Shaping a nanobody against a bacterial CENP-V/GFA domain

The surface this nanobody covers belongs to a bacterial CENP-V/GFA domain-containing protein. Its strands contribute aromatic and other nonpolar side chains, while its loops add a mixture of charged groups, small residues and prolines.

Target sequence: MLAATCHCKAVHIEVDAPPAAFNACQCSICRRYGALWAYYRPDEVRIAGETEFYCWGDRTLEFHRCRQCGCVTHWAPTDRTETRMAVNGRLFDPADVATVPVRGSPGPA

Starting nanobody: QLQLVESGGGLVQAGGSMRLSCAASRNIRDFLVGWHRQAPGKQRELVAKIFLKHIDYADSVKGRFTISRDNTKNTVYLQMNSLKVEDTAVYYCAAFDFYEVEEYWGQGTQVTVSS

Here is the predicted structure of the unmutated complex.
């Protein structure tokens, strides 16, 4: 059980466990956000609070941010049958994730 | 722990078509899978990627190349139509496991487009 919040604390995220690693993804959108992705199954994550999202192209992924402070919180697929989502690991207290390695994603992006 | 094997490359005339295959040693349904290419003297570049239902292409190949997958065969394909000499490169399959945050690469297959 691990919790995270956006800066203004309006959005709360709870995950069942720390991730095996964070992905510092270098794809076009992710490098602009500076996000540090922790990947989960949707049933491993609980999110409360108001977000808005950005969705483009084939409109298969929603990139969410806190409606108040703008922190990028998570991405989720538009199709609810998909098995992966991601939480922005920058929202965790650094002490809670100190042992989680950070890896880059230079290949498939 | 995951092996990727590309096949289907070779010599083709400009305007022609070719299909590349990337066979995985196990289920890659939840992986991000991409085709990359590296032409002589150039940096490796992403050509196409597929993750869940999300598909994206490099601008230089949009409308000519199609990525697809067959999860029952653990295989991802790249259909290349209307080939141009500038498509000449070694094509690599890569797969990314989001859960373990691990990436895997194949050995590459040469595609040569002659005019």
């Amino acid at each position: 059980m691990l919790a995270a919040t956006c800066h203004c604390k309006a959005v709360h995220i709870e995950v069942d466990a720390p991730p095996a690693a964070f992905n510092a993804c270098q794809c076009s959108i992710c490098r602009r956000y500076g996000a540090l992705w922790a990947y989960y199954r949707p049933d491993e994550v609980r999110i409360a609070g108001e977000t808005e999202f950005y969705c483009w192209g084939d409109r298969t992924l929603e990139f969410h941010r806190c409606r108040q402070c703008g922190c990028v919180t998570h991405w989720a697929p538009t199709d609810r049958t998909e098995t992966r989502m991601a939480v922005n690991g920058r929202l965790f207290d650094p002490a809670d994730v100190a042992t989680v390695p950070v890896r880059g994603s230079p290949g498939p992006a | 722990q995951l092996q990727l094997v590309e096949s289907g490359g070779g010599l083709v005339q400009a305007g022609g078509s070719m299909r590349l295959s990337c066979a995985a040693s196990r289920n890659i349904r939840d992986f991000l899978v991409g085709w990359h290419r590296q032409a002589p003297g150039k940096q490796r570049e992403l050509v196409a990627k597929i993750f869940l239902k999300h598909i994206d292409y490099a601008d230089s190949v949009k409308g000519r190349f199609t990525i697809s997958r067959d999860n029952t065969k653990n295989t991802v394909y790249l259909q290349m139509n209307s080939l141009k000499v500038e498509d000449t490169a070694v094509y690599y399959c890569a797969a990314f496991d989001f859960y373990e945050v691990e990436e895997y690469w194949g050995q590459g297959t040469q595609v040569t487009v002659s005019s």

Every structure and every verdict on binding here comes from computation, not measurement. Residues are numbered sequentially along each chain, not by an antibody scheme. Each round compares a variant with the parent, the best design so far, and all swaps are in the binder. The starting design has no reliable placement on the target.

Round 1. Q: What does D30L, which trades an acid for a hydrophobic side chain in CDR1, do to the design? A: It is predicted to be deleterious. Neither parent nor variant can be placed with confidence, so no contact explains the result. The binder keeps Asp30.

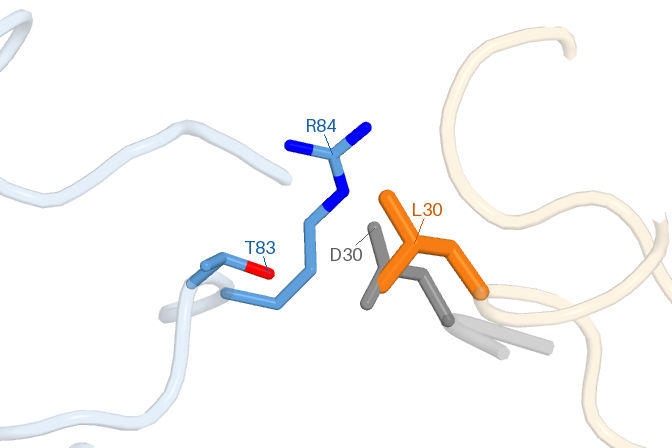
D30L is shown with target Thr83 and Arg84, with the old side chain in gray, the new one in orange and target residues in blue. Each close-up shows one of several predicted models, with close polar atoms joined by dashes; the text follows the consensus of the predictions, so the two can differ.

Round 2. Q: How does F96N, a small amide in place of a CDR3 ring, fare? A: It is expected to reduce affinity, and Phe96 stays. Losing nonpolar surface may be the cost, but again there is no dependable model to check that against.

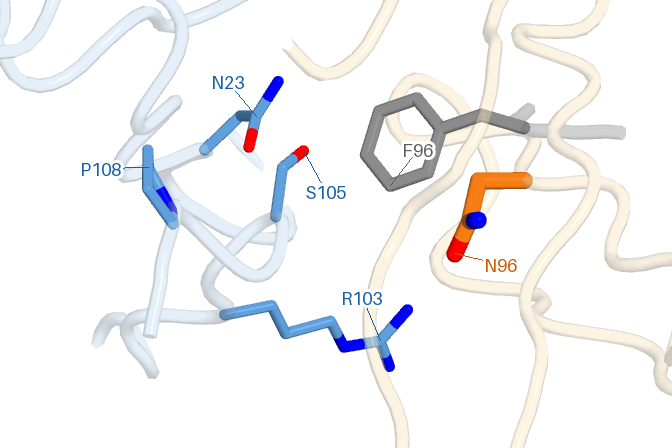
F96N is shown with target Asn23, Arg103, Ser105 and Pro108.

Round 3. Q: And F31E, an acid in place of a CDR1 ring? A: This swap is predicted to be beneficial and gives the new parent. The binder now takes a defined position, with its Glu31 just grazing target Arg84. Attraction between opposite charges may help, although so faint a contact hardly explains the whole change.

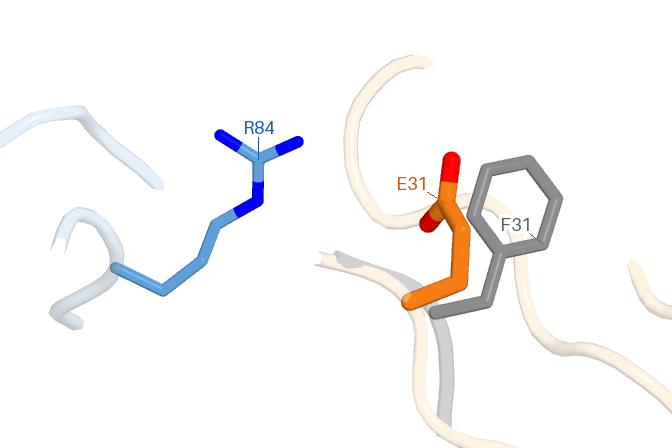
F31E is shown with target Arg84.

Round 4. Q: What follows from L32Y at the next CDR1 position? A: Affinity is expected to fall, so the parent stands. Binder Leu32 rests against target Pro108, whereas the tyrosine variant has no trustworthy placement. The larger side chain may be hard to accommodate in the loop as it stands.

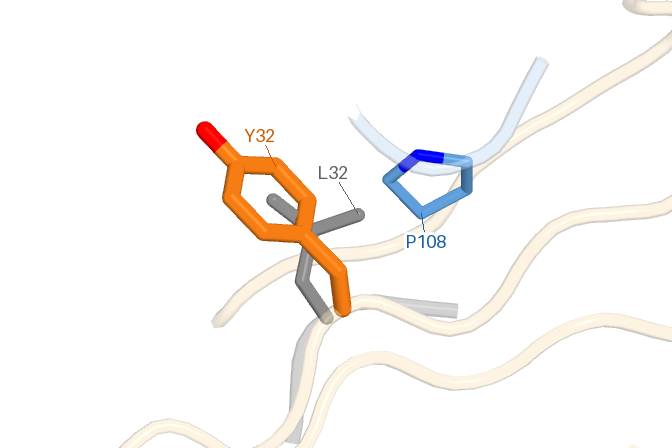
L32Y appears with target Pro108.

Round 5. Q: What if all three CDRs change, with E31R/L52R/F96D? A: The set is predicted to be strongly deleterious, and the binding mode becomes uncertain. Binder Arg31 would bring a like charge toward target Arg84. Charges also replace binder Leu52, which lies against target Pro77 and Glu82, and binder Phe96, which meets target Tyr39 and Ser105. Any of these could be responsible.

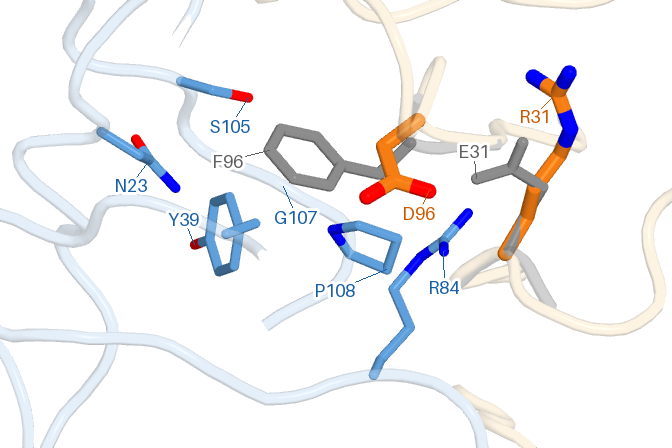
F96D and E31R, with the variant laid onto the parent's pose, are shown with target Tyr39, Arg84, Ser105 and Pro108.

Round 6. Q: What is the effect of Y99S in CDR3? A: It is predicted to be neutral and is not kept. Binder Tyr99 only brushes target Ala20, and serine brushes both Ala20 and Arg84, so the ring seems to contribute little. Binder Arg29 gains a salt bridge to target Glu82, while target Arg84 gains a backbone hydrogen bond with binder Asp30 and a salt bridge with binder Glu31, all without net benefit.

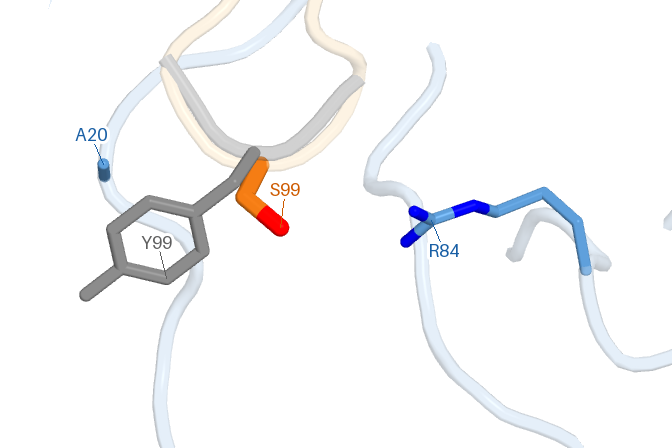
Y99S is shown with target Ala20 and Arg84.

Round 7. Q: What happens when F98G removes the neighboring CDR3 side chain? A: The swap is expected to reduce affinity. Binder Phe98 presses against target Tyr39 and Arg84, but glycine scarcely reaches Tyr39, and binder Phe96 loses that tyrosine too. New contacts from binder Leu52 and Lys53 to target Trp75, Thr60 and Glu82 apparently cannot offset the missing bulk or a more flexible loop.

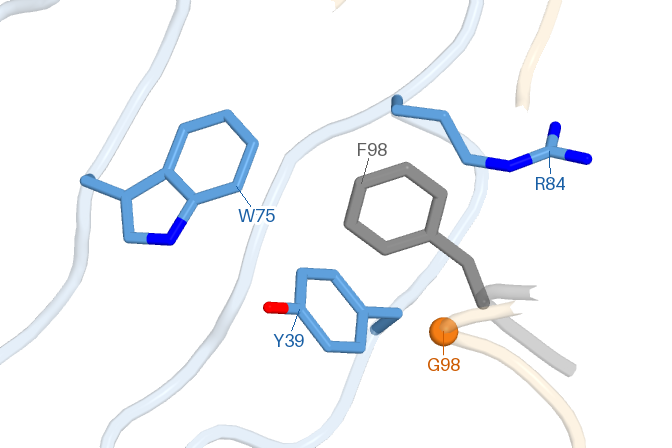
F98G is shown with target Tyr39, Trp75 and Arg84.

Round 8. Q: How does K49Y/L52R/F98Y, spanning CDR2 and CDR3, compare? A: A large loss of affinity is predicted, with no clear docking position. In the parent, binder Lys49 contacts target Ala109, while binder Leu52 and Phe98 supply nonpolar packing. L52R has now appeared in two poor variants, which makes it suspect, but neither isolates it.

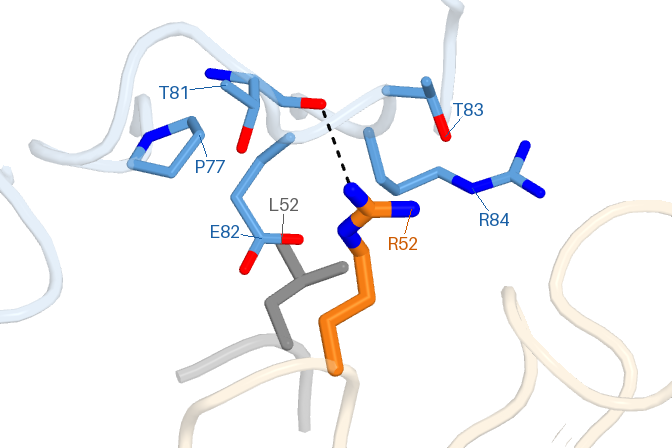
L52R appears with target Pro77, Glu82 and Arg84.

Round 9. Q: What about F98L, an aliphatic side chain at this CDR3 position? A: The prediction is neutral, and the parent is unchanged. Leucine still lies against target Tyr39 and Arg84, suggesting that bulk matters more than aromaticity. Binder Asp30 and Lys53 gain contacts, while binder Phe51 loses target Arg84. Binder Phe96 again leaves target Tyr39, so that loss alone is unlikely to explain the glycine result.

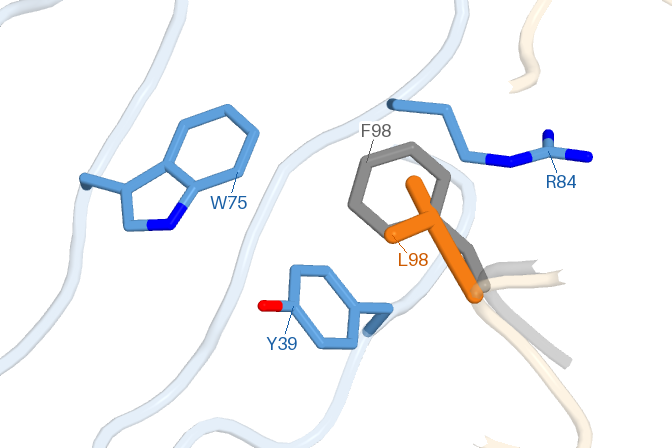
F98L is shown with target Tyr39, Trp75 and Arg84.

Round 10. Q: Where does G34A/F51I/H54N, in CDR1 and CDR2, lead? A: It is predicted to be deleterious, and the variant cannot be placed reliably. In the parent, binder Gly34 skims target Pro108, binder Phe51 leans on target Trp75 and Arg84, and binder His54 hydrogen-bonds to target Asp58 and Thr60. Crowding from the new methyl group or the loss of either ring could be the cause.

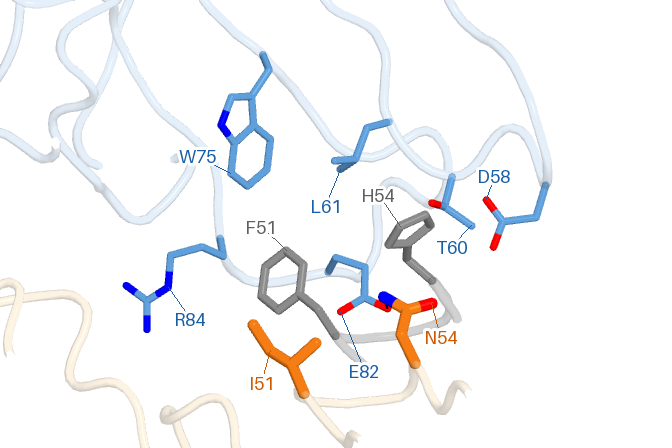
F51I and H54N are shown with target Asp58, Thr60, Trp75 and Arg84.

Round 11. Q: What comes of making CDR2 more polar with I55N? A: Affinity is expected to stay about level, and Ile55 remains. Its backbone hydrogen bond to target Asp58 disappears in the variant, and so seems dispensable. Meanwhile binder Leu52 and His54 settle against target Thr60, perhaps compensating as CDR2 loses contacts with target Pro77 and Arg84.

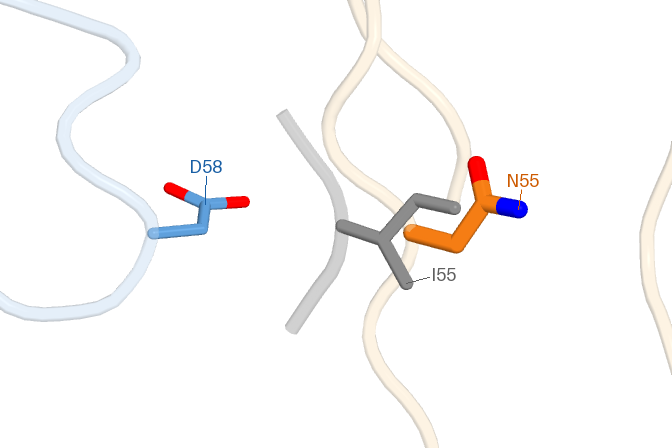
I55N appears with target Asp58.

Round 12. Q: And L52Q in the same loop? A: It is predicted to be neutral and is not carried forward. Glutamine keeps the leucine's contact with target Glu82 but gives up target Pro77. The position evidently tolerates an uncharged polar side chain.

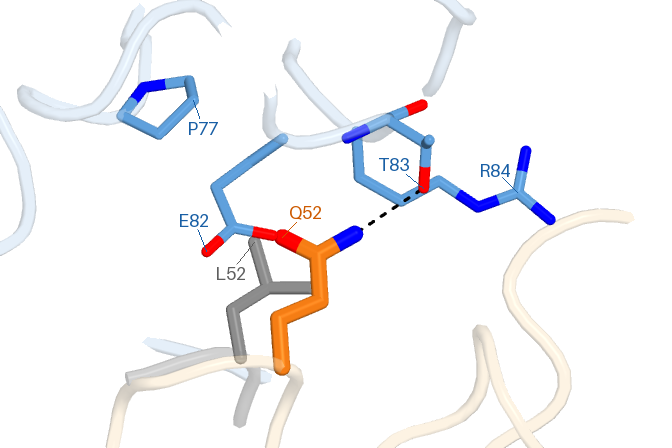
L52Q is shown with target Pro77, Glu82, Thr83 and Arg84.

Round 13. Q: How does CDR3 respond to F98M? A: No real change in affinity is predicted, so Phe98 stays. Methionine preserves the packing against target Tyr39 and Arg84, and binder Lys53 adds a salt bridge to target Glu82. Together with leucine and glycine, this points to a need for a sizable nonpolar side chain, with some freedom of shape.

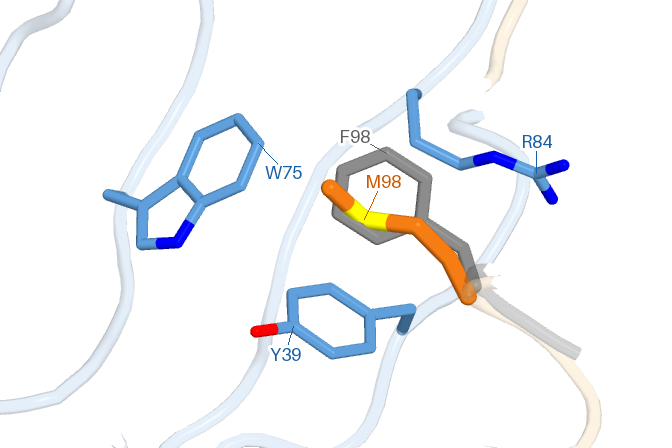
F98M is shown with target Tyr39, Trp75 and Arg84.

Round 14. Q: What should we expect of D30R/F96Q/E103H, in CDR1 and CDR3? A: It is predicted to be strongly deleterious, leaving no well-defined complex. The swaps disturb binder Asp30's hydrogen bond to target Thr83, binder Phe96's packing with target Tyr39 and Ser105, and binder Glu103's contact with target Gly107. A polar residue at position 96 again accompanies a loss, though the other swaps may share the blame.

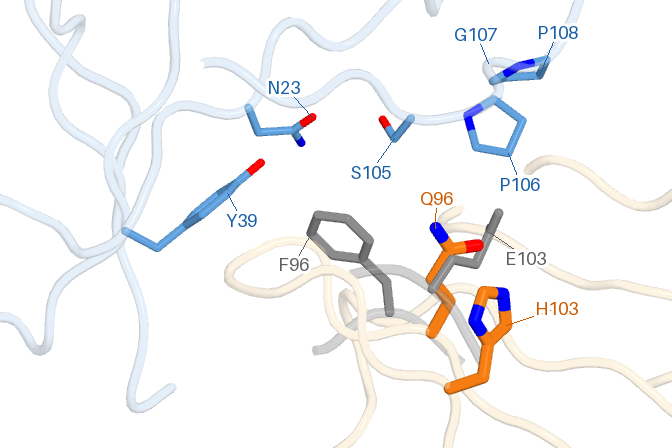
F96Q and E103H are shown with target Tyr39 and Ser105 through Pro108.

Round 15. Q: What should we expect of D30L/L32Y/V33A, all in CDR1? A: It is expected to enhance affinity and becomes the parent. Binder Tyr32 covers target Gly107 as well as Pro108, while binder Leu30 and Ala33 make no lasting contact. Target Thr83 now hydrogen-bonds with binder Arg29 and Glu31 instead of Asp30, and Glu31 nestles against target Arg84. Binder Phe51 and Ile55 let go of target Arg84 and Asp58, respectively. D30L and L32Y were each unfavorable alone, the former on an earlier parent. Perhaps the smaller Ala33 lets the loop rearrange, but no single swap can take the credit.

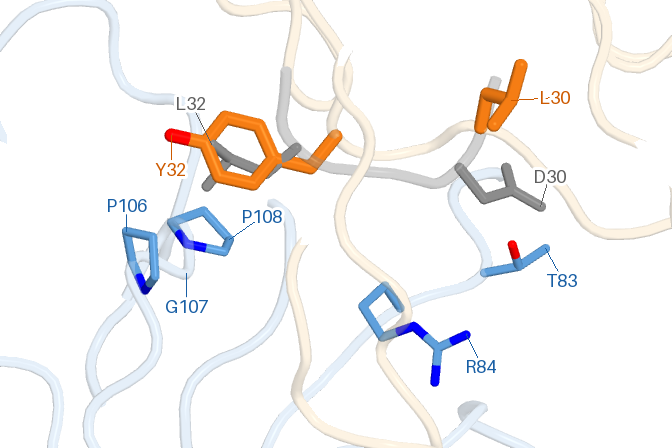
L32Y and D30L are shown with target Thr83, Arg84, Gly107 and Pro108.

Round 16. Q: How do the chemically similar replacements of E31D/F96W/E103Q fare in CDR1 and CDR3? A: They are expected to reduce affinity sharply, and the placement becomes unreliable. Aspartate may be too short to reproduce binder Glu31's hydrogen bond to target Thr83 and salt bridge to Arg84. Tryptophan may be too large where binder Phe96 meets target Tyr39 and Ser105 through Pro108. Binder Glu103, against target Pro106, also loses its charge, and these effects cannot be separated.

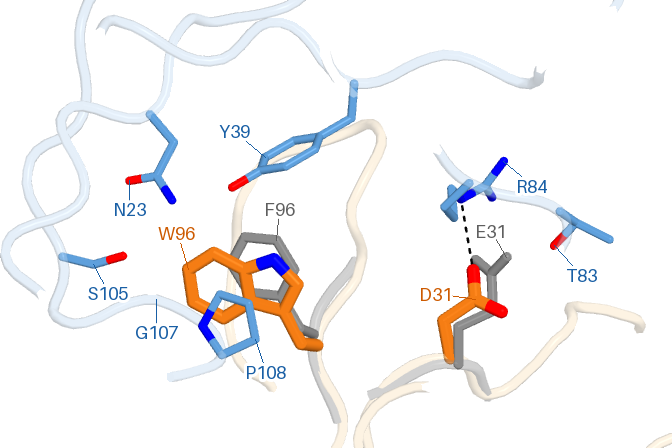
F96W and E31D appear with target Tyr39, Thr83, Arg84, Ser105 and Pro108.

Round 17. Q: What happens when R29G removes a long, charged CDR1 side chain? A: The swap is predicted to be beneficial and is carried forward. Binder Arg29 lies against target Thr83 and hydrogen-bonds to it, whereas glycine merely grazes target Arg41. Elsewhere, Arg69 of the binder's framework gains a salt bridge to target Glu82. Removing a positive charge near the target's arginines, or freeing the backbone, may outweigh the lost bond.

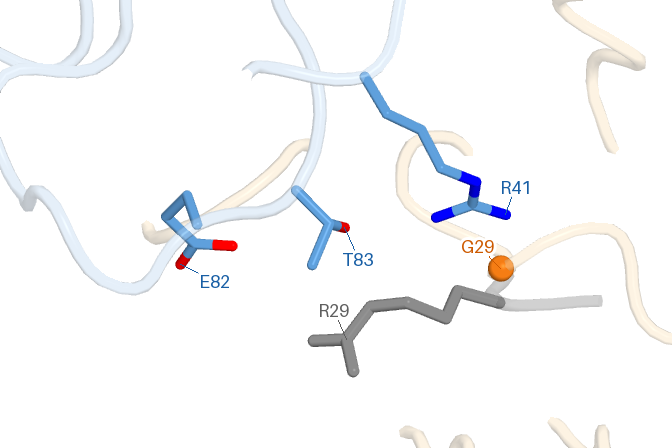
R29G is shown with target Arg41, Glu82 and Thr83.

Round 18. Q: What does F51T/H54R/E102T do in CDR2 and CDR3? A: A large drop in affinity is predicted. Binder Phe51 spans target Thr60, Leu61, Trp75 and Pro108, of which threonine retains only Pro108. Binder Arg54 forms a salt bridge to target Asp58 in place of histidine's hydrogen bond, but both it and binder Leu52 lose target Thr60. Binder Thr102 hydrogen-bonds to target Arg103, whose salt bridge passes from binder Glu102 to Glu100. Since charge pairing survives, lost packing is a plausible, though unproven, cause.

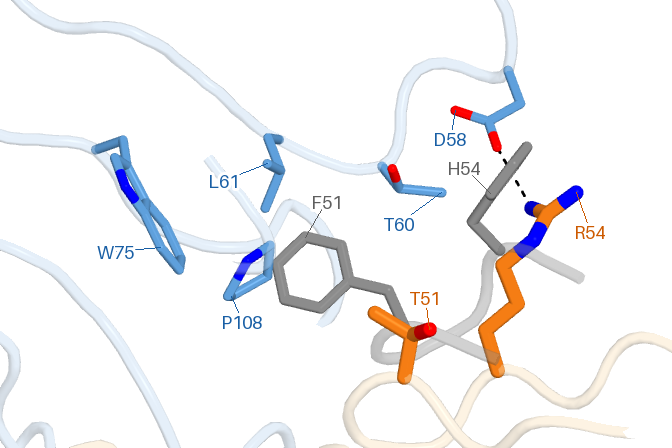
F51T and H54R are shown with target Asp58, Thr60, Leu61, Trp75 and Pro108.

Round 19. Q: How does E31L/F98S/E102N, in CDR1 and CDR3, turn out? A: It is predicted to be strongly deleterious, with no dependable binding mode. Leucine cannot form binder Glu31's salt bridges to target Arg41 and Arg84, nor asparagine the one from binder Glu102 to target Arg103. Serine lacks the bulk that binder Phe98 sets against target Tyr39, Arg84 and Pro108. All three may contribute.

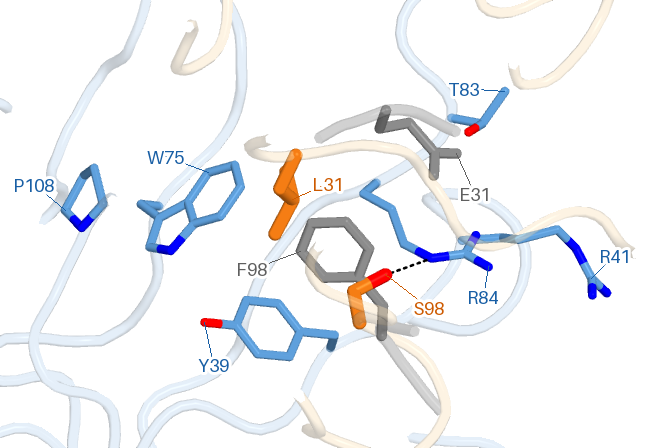
E31L and F98S are shown with target Tyr39, Arg41, Thr83, Arg84 and Pro108.

The best design is the parent from round 17. It carries R29G/D30L/F31E/L32Y/V33A, has a confidently modelled interface and is predicted to bind far better than the start.

Final nanobody: QLQLVESGGGLVQAGGSMRLSCAASRNIGLEYAGWHRQAPGKQRELVAKIFLKHIDYADSVKGRFTISRDNTKNTVYLQMNSLKVEDTAVYYCAAFDFYEVEEYWGQGTQVTVSS

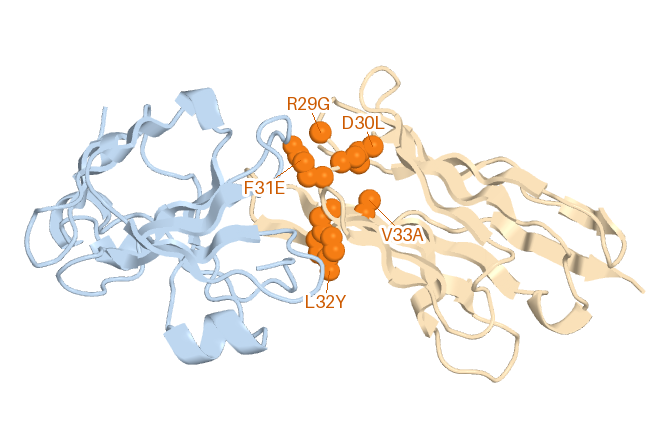
The whole final complex is shown with the target in pale blue, the binder in pale orange and the side chains that differ from the start as orange spheres.

What, then, does this target want from a binder? In CDR1, the predictions favor glutamate at position 31, where it pairs with target Arg41 and Arg84 and hydrogen-bonds to Thr83. They prefer glycine to arginine at binder position 29. Binder Tyr32 suits target Gly107 and Pro108, but its benefit appears only in company with Leu30 and Ala33.

Much of the remaining modelled interface rests on nonpolar packing. The predictions favor keeping binder Phe96 against target Tyr39 and the loop from Ser105 to Pro108, and binder Phe51 against target Leu61 and Trp75, although Phe51 is never changed alone. Binder position 98 accepts phenylalanine, leucine or methionine. Around these, binder Lys53, His54, Arg69 and Glu102 provide polar partners for target Asp79, Asp58, Glu82 and Arg103, respectively. Binder positions 52, 55 and 99 tolerate the uncharged polar swaps tried.

The predictions disfavor emptying binder position 98 or making position 96 polar. On the weaker evidence of combined swaps, they also discourage replacing binder Glu31, shrinking Phe51, enlarging Phe96 or putting arginine at position 52. Extra salt bridges do not by themselves ensure a predicted gain, and a swap that is unfavorable alone may deserve another try when its neighbors change.